# Nanobody mutations at the surface of HPr

The target is the phosphocarrier protein HPr from Bacillota.

Target sequence: MMIERTVMLKNANGLHARPAALLVQKASAFPCEITLRKGDKQANAKSIMSVIALGIGPNEQLTIVAAGEQAAEALQVIGDFLEALTE

Starting nanobody, numbered sequentially along the chain: QWQLVESGGGLVQAGGSLRLSCTASGFTFRGYLMGWYRQTAGNEREWVAFIFDDGGAIYADSVEGRFTISRDNAKNTVYLQMNSLKPEDTAVYYCAALPLYPGPGSSEVYWGQGTPVTVSS

Co-folded model of the target and the binder:
């Protein structure tokens, strides 16, 4: 089962190395597959190199796609984290 | 030219310990998130640990409680203390440097050459 959630990043620096590393840590705690999507680009949320390569800046929408065990919890935790970014 | 040089790998018995080092040059060390990855034959590199410029650290679940990452900004060196080693920890360990704030010329991930670790049962 594949489910998704779209969030808006409102922080000043977007998904730079520090929040990207924290995101990878959170995503790695879930057994499900987690993908970040921006337009035609996607990244494995458990791979910091893939996440950084998306080049997600401030005020951009980002779709989180989760599939597998605990997918709904993963969307909640990761979506809430991304929406709460302040730096 | 930038360089990351790993050392400290080797052969160790299960339950033993190793300390890996990675010395950096050719870039501003304090501007980078430092980390360790590992790779087994036929698989993609697996994240092990990251350490921020302020010393805060995060770990993969499989190594938390057993591995400790640290950095010495004065020596441009990051360390990985690996305790209670298991045969499953057998891999080539790579040092990685990721810019804290990506931008032109600072968005690339730097990799070391790798240091092999073998844990025998």
């Amino acid at each position: 089962m594949m489910i998704e959630r779209t969030v808006m990043l409102k922080n000043a620096n977007g998904l730079h190395a520090r929040p990207a590393a924290l995101l990878v840590q959170k995503a790695s705690a879930f057994p499900c597959e987690i993908t970040l999507r921006k337009g035609d680009k996607q990244a494995n949320a458990k791979s910091i190199m893939s996440v950084i390569a998306l080049g997600i800046g401030p005020n951009e929408q980002l779709t989180i796609v989760a599939a597998g065990e605990q997918a709904a919890e993963a969307l909640q935790v990761i979506g809430d984290f991304l929406e709460a970014l302040t730096e | 030219q930038w360089q990351l040089v790993e050392s400290g790998g080797g052969l160790v018995q299960a339950g033993g310990s190793l300390r890996l080092s990675c010395t950096a040059s050719g870039f501003t060390f304090r501007g980078y998130l430092m980390g360790w990855y590992r790779q087994t034959a036929g698989n993609e590199r697996e994240w092990v640990a990251f350490i921020f410029d302020d010393g805060g650290a995060i770990y993969a679940d499989s190594v938390e409680g057993r591995f400790t990452i640290s950095r010495d900004n004065a020596k441009n060196t990051v360390y990985l203390q690996m305790n209670s080693l298991k045969p499953e920890d057998t891999a080539v360990y790579y040092c990685a440097a990721l810019p804290l704030y990506p931008g032109p010329g600072s968005s690339e991930v730097y990799w070391g050459q790798g240091t092999p670790v073998t844990v025998s049962s």

All structures and binding outcomes here are computer predictions, not measurements.

## CDR2 and CDR3 against the target helices

What do the binder mutations Ile58 to Phe and Val109 to Thr do? Ile58 in CDR2 rests against target Ala21 and Gln25, and Val109 in CDR3 against target Met49.

Result: Predicted affinity decreases, so the starting nanobody remains the template, the best design so far. No reliable pose emerges. The ring may be too bulky, or the threonine hydroxyl may suit methionine poorly.

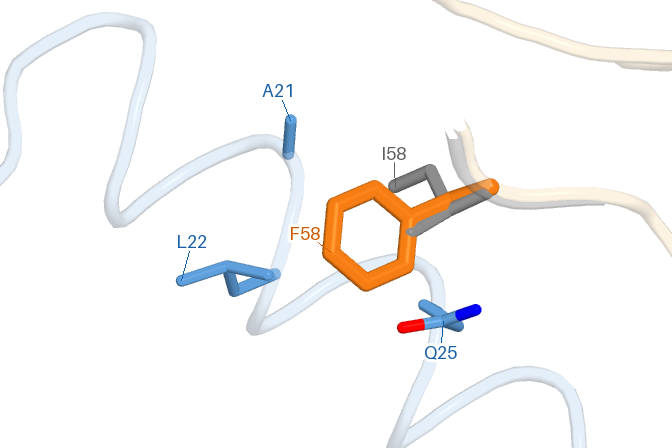
Ile58 to Phe overlaid on the template pose, with the old side chain gray, the new one orange, and target Ala21, Leu22 and Gln25 blue. Here and below, any dashes link polar atoms that lie close in one sampled model; the text counts only contacts that most of the models share.

What about Ser107 to Leu with Val109 to Ala? In CDR3, Ser107 grazes target Ile52, while Val109 contacts target Met49.

Result: The calculation favors this design, which becomes the template. Leu107 still only grazes Ile52, and Ala109 keeps the Met49 contact. Both nonpolar side chains plausibly suit this greasy patch, but the contacts do not explain the gain.

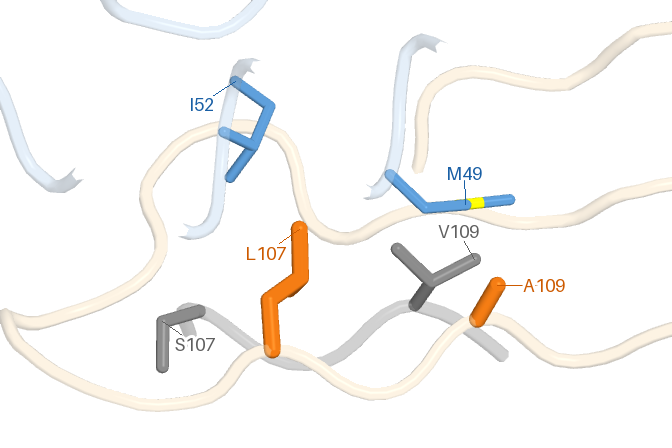
Val109 to Ala and Ser107 to Leu, with target Met49 and Ile52.

How does Phe52 to Tyr fare with Pro102 to Arg? Phe52 in CDR2 lies against target Arg18 and Ala21; Pro102 in CDR3 has no consistent contact.

Result: Predicted affinity increases, and both mutations join the template. Tyr52 keeps the ring's contacts, and Arg102 brushes target His16. Binder Leu33, Leu98 and Leu100 gain contacts with target Ala21, Ile52 and Arg18, respectively. The loops may settle more closely, though neither mutation can be credited alone.

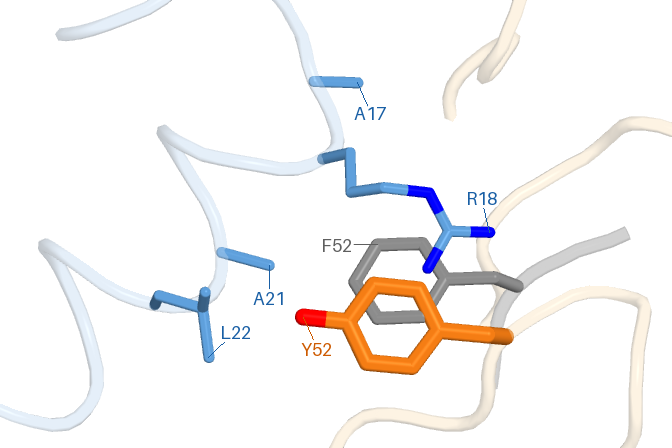
Phe52 to Tyr, with target Ala17, Arg18, Ala21 and Leu22.

What follows from Phe50 to Ile plus Gly105 to Lys? Phe50 in CDR2 touches target Ala21, Val24 and Ile48. Gly105 in CDR3 forms a hydrogen bond with target Ile52, backbone to backbone.

Result: The predicted loss is large, and the template stays. The pose is uncertain, but isoleucine may underfill the ring's space, or lysine may disturb the loop backbone.

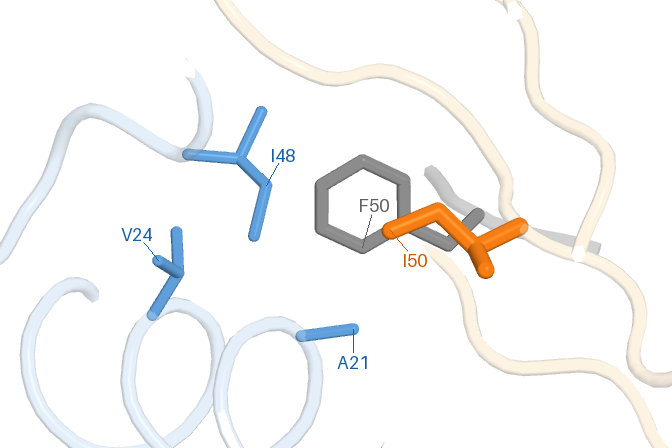
Phe50 to Ile, with target Ala21, Val24 and Ile48.

## Around target His16 and Arg18

What happens with Asp53 to Leu and Tyr110 to Thr? Asp53 in CDR2 makes a salt bridge with target Arg18, and Tyr110 in CDR3 skims target Met49.

Result: This design is predicted to bind far worse and is dropped. It has no dependable pose; leucine's inability to pair with arginine's positive charge is a likely contributor.

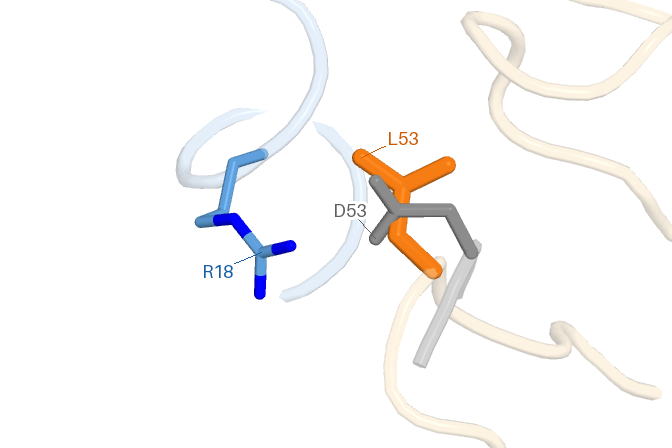
Asp53 to Leu overlaid on the template pose, with target Arg18.

What is the effect of Tyr52 to Gln with Pro99 to Trp? Tyr52 leans on target Arg18 and Ala21, while Pro99 in CDR3 just reaches target Ala17.

Result: The pair is strongly disfavored by the calculation and is not kept. No clear binding mode appears. Removing a flat packing surface, or replacing a rigid proline with a bulky residue, could be responsible.

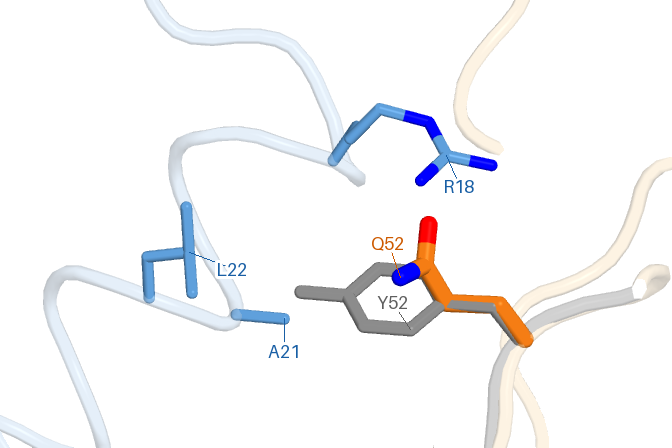
Tyr52 to Gln overlaid on the template pose, with target Arg18, Ala21 and Leu22.

How about Gly31 to Leu with Pro104 to Arg? Gly31 in CDR1 makes no lasting contact, whereas Pro104 in CDR3 nestles against target Leu15, His16, Gly55 and Ile56.

Result: Predicted affinity decreases sharply, leaving the template unchanged. The binder cannot be placed reliably. Arginine may fit poorly where compact proline sits, or CDR1 may need its glycine.

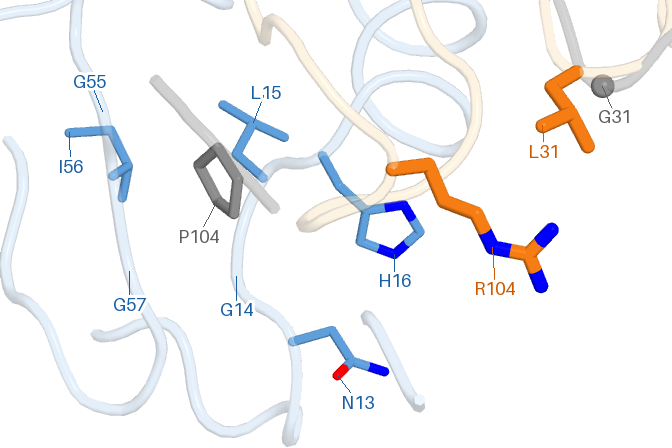
Pro104 to Arg and Gly31 to Leu overlaid on the template pose, with target residues including Leu15, His16, Gly55 and Ile56.

What do Leu100 to His and Arg102 to Gln do in CDR3? Leu100 lies along target Arg18, and Arg102 lightly touches target His16.

Result: A large predicted loss rules out the pair. With no trustworthy pose, one guess is that the more polar histidine packs less well against arginine, though the Arg102 mutation may also matter.

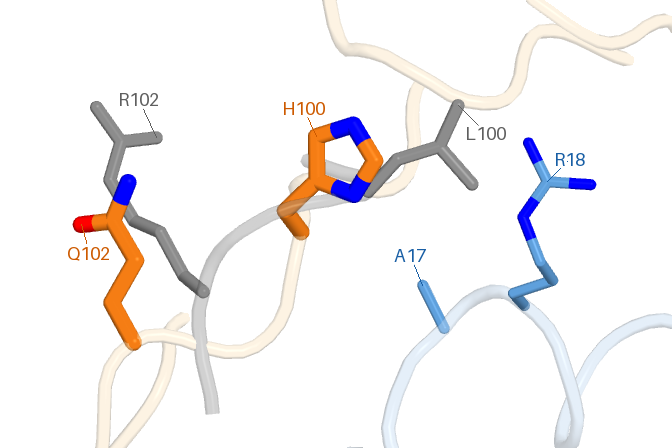
Leu100 to His and Arg102 to Gln overlaid on the template pose, with target Ala17 and Arg18.

What if Leu33 to Phe accompanies the reversal Tyr52 to Phe? Leu33 in CDR1 contacts target Ala21, and Tyr52 contacts target Arg18 and Ala21.

Result: The design is predicted to bind worse, so the template stands. The pose shifts, bringing Phe33 against target Ala17, Ile48 and Ile52, while Phe52 retains the ring's partners. Binder Asp54 gains a salt bridge to target Arg18, binder Ile58 reaches target Leu22, and binder Tyr59 makes a backbone hydrogen bond to target Gln25. However, framework Tyr37 loses its hydrogen bonds to the target backbone at Lys46 and Ile48, and its contact with Ser47. The larger residue at 33 may displace the binder, costing more than the new contacts repay.

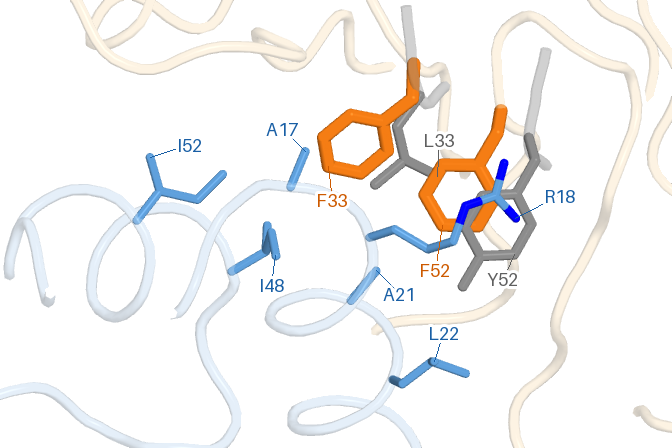
Leu33 to Phe and Tyr52 to Phe, with target Ala17, Arg18, Ala21, Leu22, Ile48 and Ile52.

What does Gly103 to His do alone? This CDR3 glycine makes only glancing contact with target His16.

Result: The calculation strongly disfavors it, and glycine stays. No convincing pose forms. So faint a contact does not explain the loss; the loop may depend on glycine's backbone freedom.

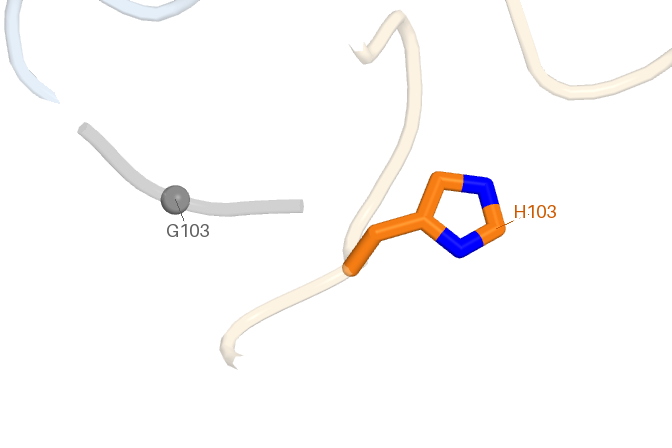
Gly103 to His overlaid on the template pose, with no target residue near enough to draw.

## The helix face around target Ala21

How do Ile58 to Asp and Gly105 to Phe fare? Ile58 sits against target Ala21 and Gln25, and Gly105 hydrogen-bonds to the backbone of target Ile52.

Result: Predicted affinity decreases greatly, and neither mutation is kept. The pose is unresolved. Aspartate may put charge where nonpolar packing is preferred, and phenylalanine may distort CDR3.

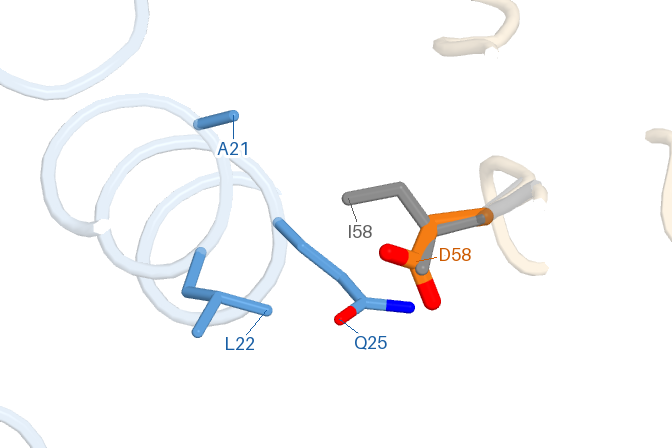
Ile58 to Asp overlaid on the template pose, with target Ala21, Leu22 and Gln25.

And Ile58 to Lys alone, at the same contact with target Ala21 and Gln25?

Result: The predicted loss is large, with no reliable pose, so Ile58 stays. Together with the phenylalanine and aspartate designs, this single mutation suggests a preference for a compact, nonpolar side chain.

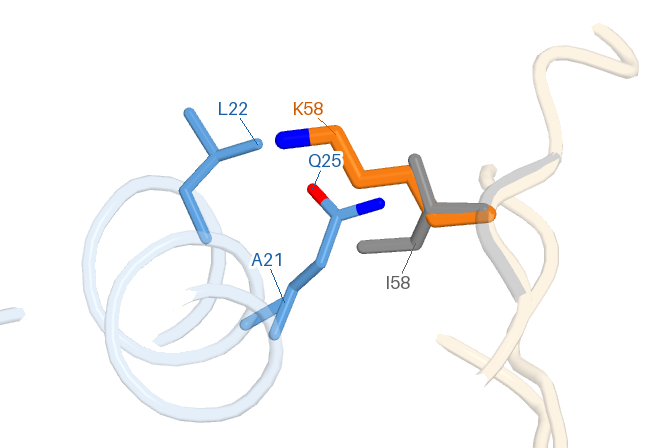
Ile58 to Lys overlaid on the template pose, with target Ala21, Leu22 and Gln25.

What comes of Phe50 to Val with Tyr52 to Leu? Both rings touch target Ala21; Phe50 also meets target Val24 and Ile48, and Tyr52 target Arg18.

Result: This design is predicted to bind much worse and is set aside. Its placement is uncertain. Hydrophobicity alone seems insufficient, with ring size or shape probably mattering at one or both positions.

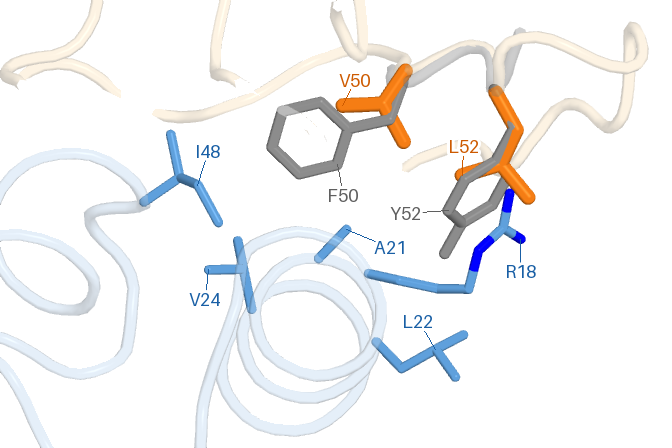
Phe50 to Val and Tyr52 to Leu overlaid on the template pose, with target Arg18, Ala21, Leu22, Val24 and Ile48.

What about Tyr52 to Asn with Gly105 to Glu? Tyr52 covers target Arg18 and Ala21, while Gly105 bonds to the backbone of target Ile52.

Result: The calculation heavily disfavors the pair, and the template holds. No firm pose results. Every design lacking a ring at 52 or glycine at 105 shows a predicted loss, suggesting both matter, although neither is tested alone.

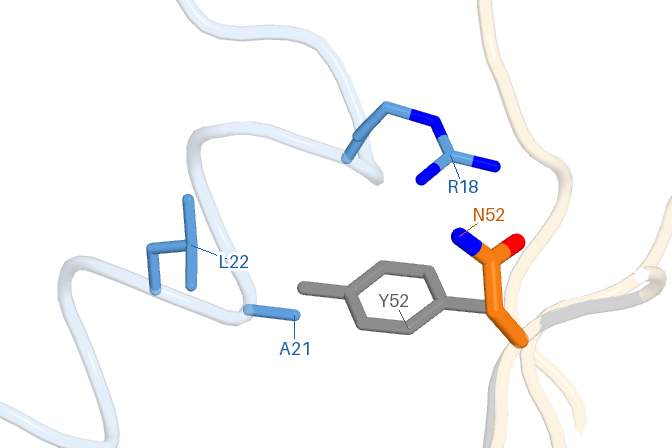
Tyr52 to Asn overlaid on the template pose, with target Arg18, Ala21 and Leu22.

## The patch at target Ile48, Met49 and Ile52

What happens with Leu98 to Phe and Leu100 to Trp? In CDR3, Leu98 contacts target Ile48, Met49 and Ile52, and Leu100 contacts target Arg18.

Result: Predicted affinity decreases steeply, so the template is retained. No dependable pose is found; either ring may crowd the interface.

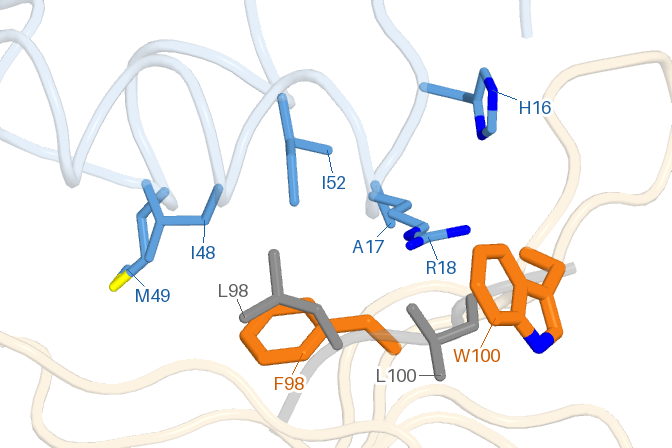
Leu100 to Trp and Leu98 to Phe, with target His16, Ala17, Arg18, Ile48, Met49 and Ile52.

What does Leu98 to Val do alone, at that contact with target Ile48, Met49 and Ile52?

Result: A large predicted gain makes this the template. Val98 keeps all three partners, and binder Tyr52 gains a hydrogen bond to the backbone of target Arg18. Binder Pro104 loses its contacts with target His16, Gly55 and Ile56. The shorter side chain may let the binder seat better against the helices.

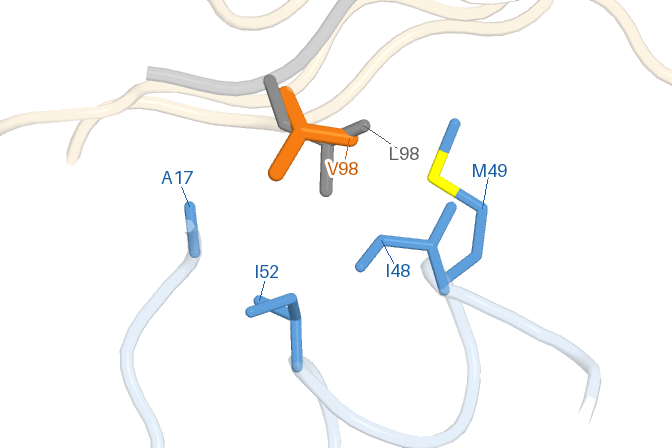
Leu98 to Val, with target Ala17, Ile48, Met49 and Ile52.

## The whole interface

The best design carries Phe52 to Tyr, Leu98 to Val, Pro102 to Arg, Ser107 to Leu and Val109 to Ala. It is predicted to bind far better than the starting nanobody, with a confidently modelled interface.

Final sequence: QWQLVESGGGLVQAGGSLRLSCTASGFTFRGYLMGWYRQTAGNEREWVAFIYDDGGAIYADSVEGRFTISRDNAKNTVYLQMNSLKPEDTAVYYCAAVPLYRGPGSLEAYWGQGTPVTVSS

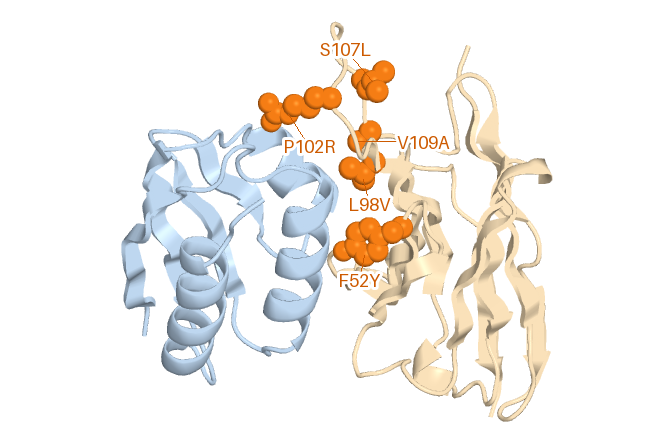
The final complex, with the target pale blue, the binder pale orange and the mutated side chains as orange spheres.

Against the target's Arg18 to Gln25 stretch, the predictions favor aromatic rings at binder positions 50 and 52, medium-sized aliphatic residues at 33, 58 and 100, and aspartate at 53 to pair with Arg18. On the target's Ile48, Met49 and Ile52 patch, they favor small nonpolar side chains: most clearly valine at 98, with alanine accepted at 109.

The binder framework also contributes modelled contacts, untested by mutation. Tyr37 hydrogen-bonds to the target backbone and Glu44 to target Asn44, while Trp47 covers target Val24, Gln25 and Ser28, and Trp111 meets target Met49.

The predictions argue against lysine at binder position 58 and histidine at 103. Less directly, paired mutations caution against extra bulk at 33, 58, 98 or 100, and against removing the CDR2 rings, Asp53, Pro99, Pro104 or Gly105.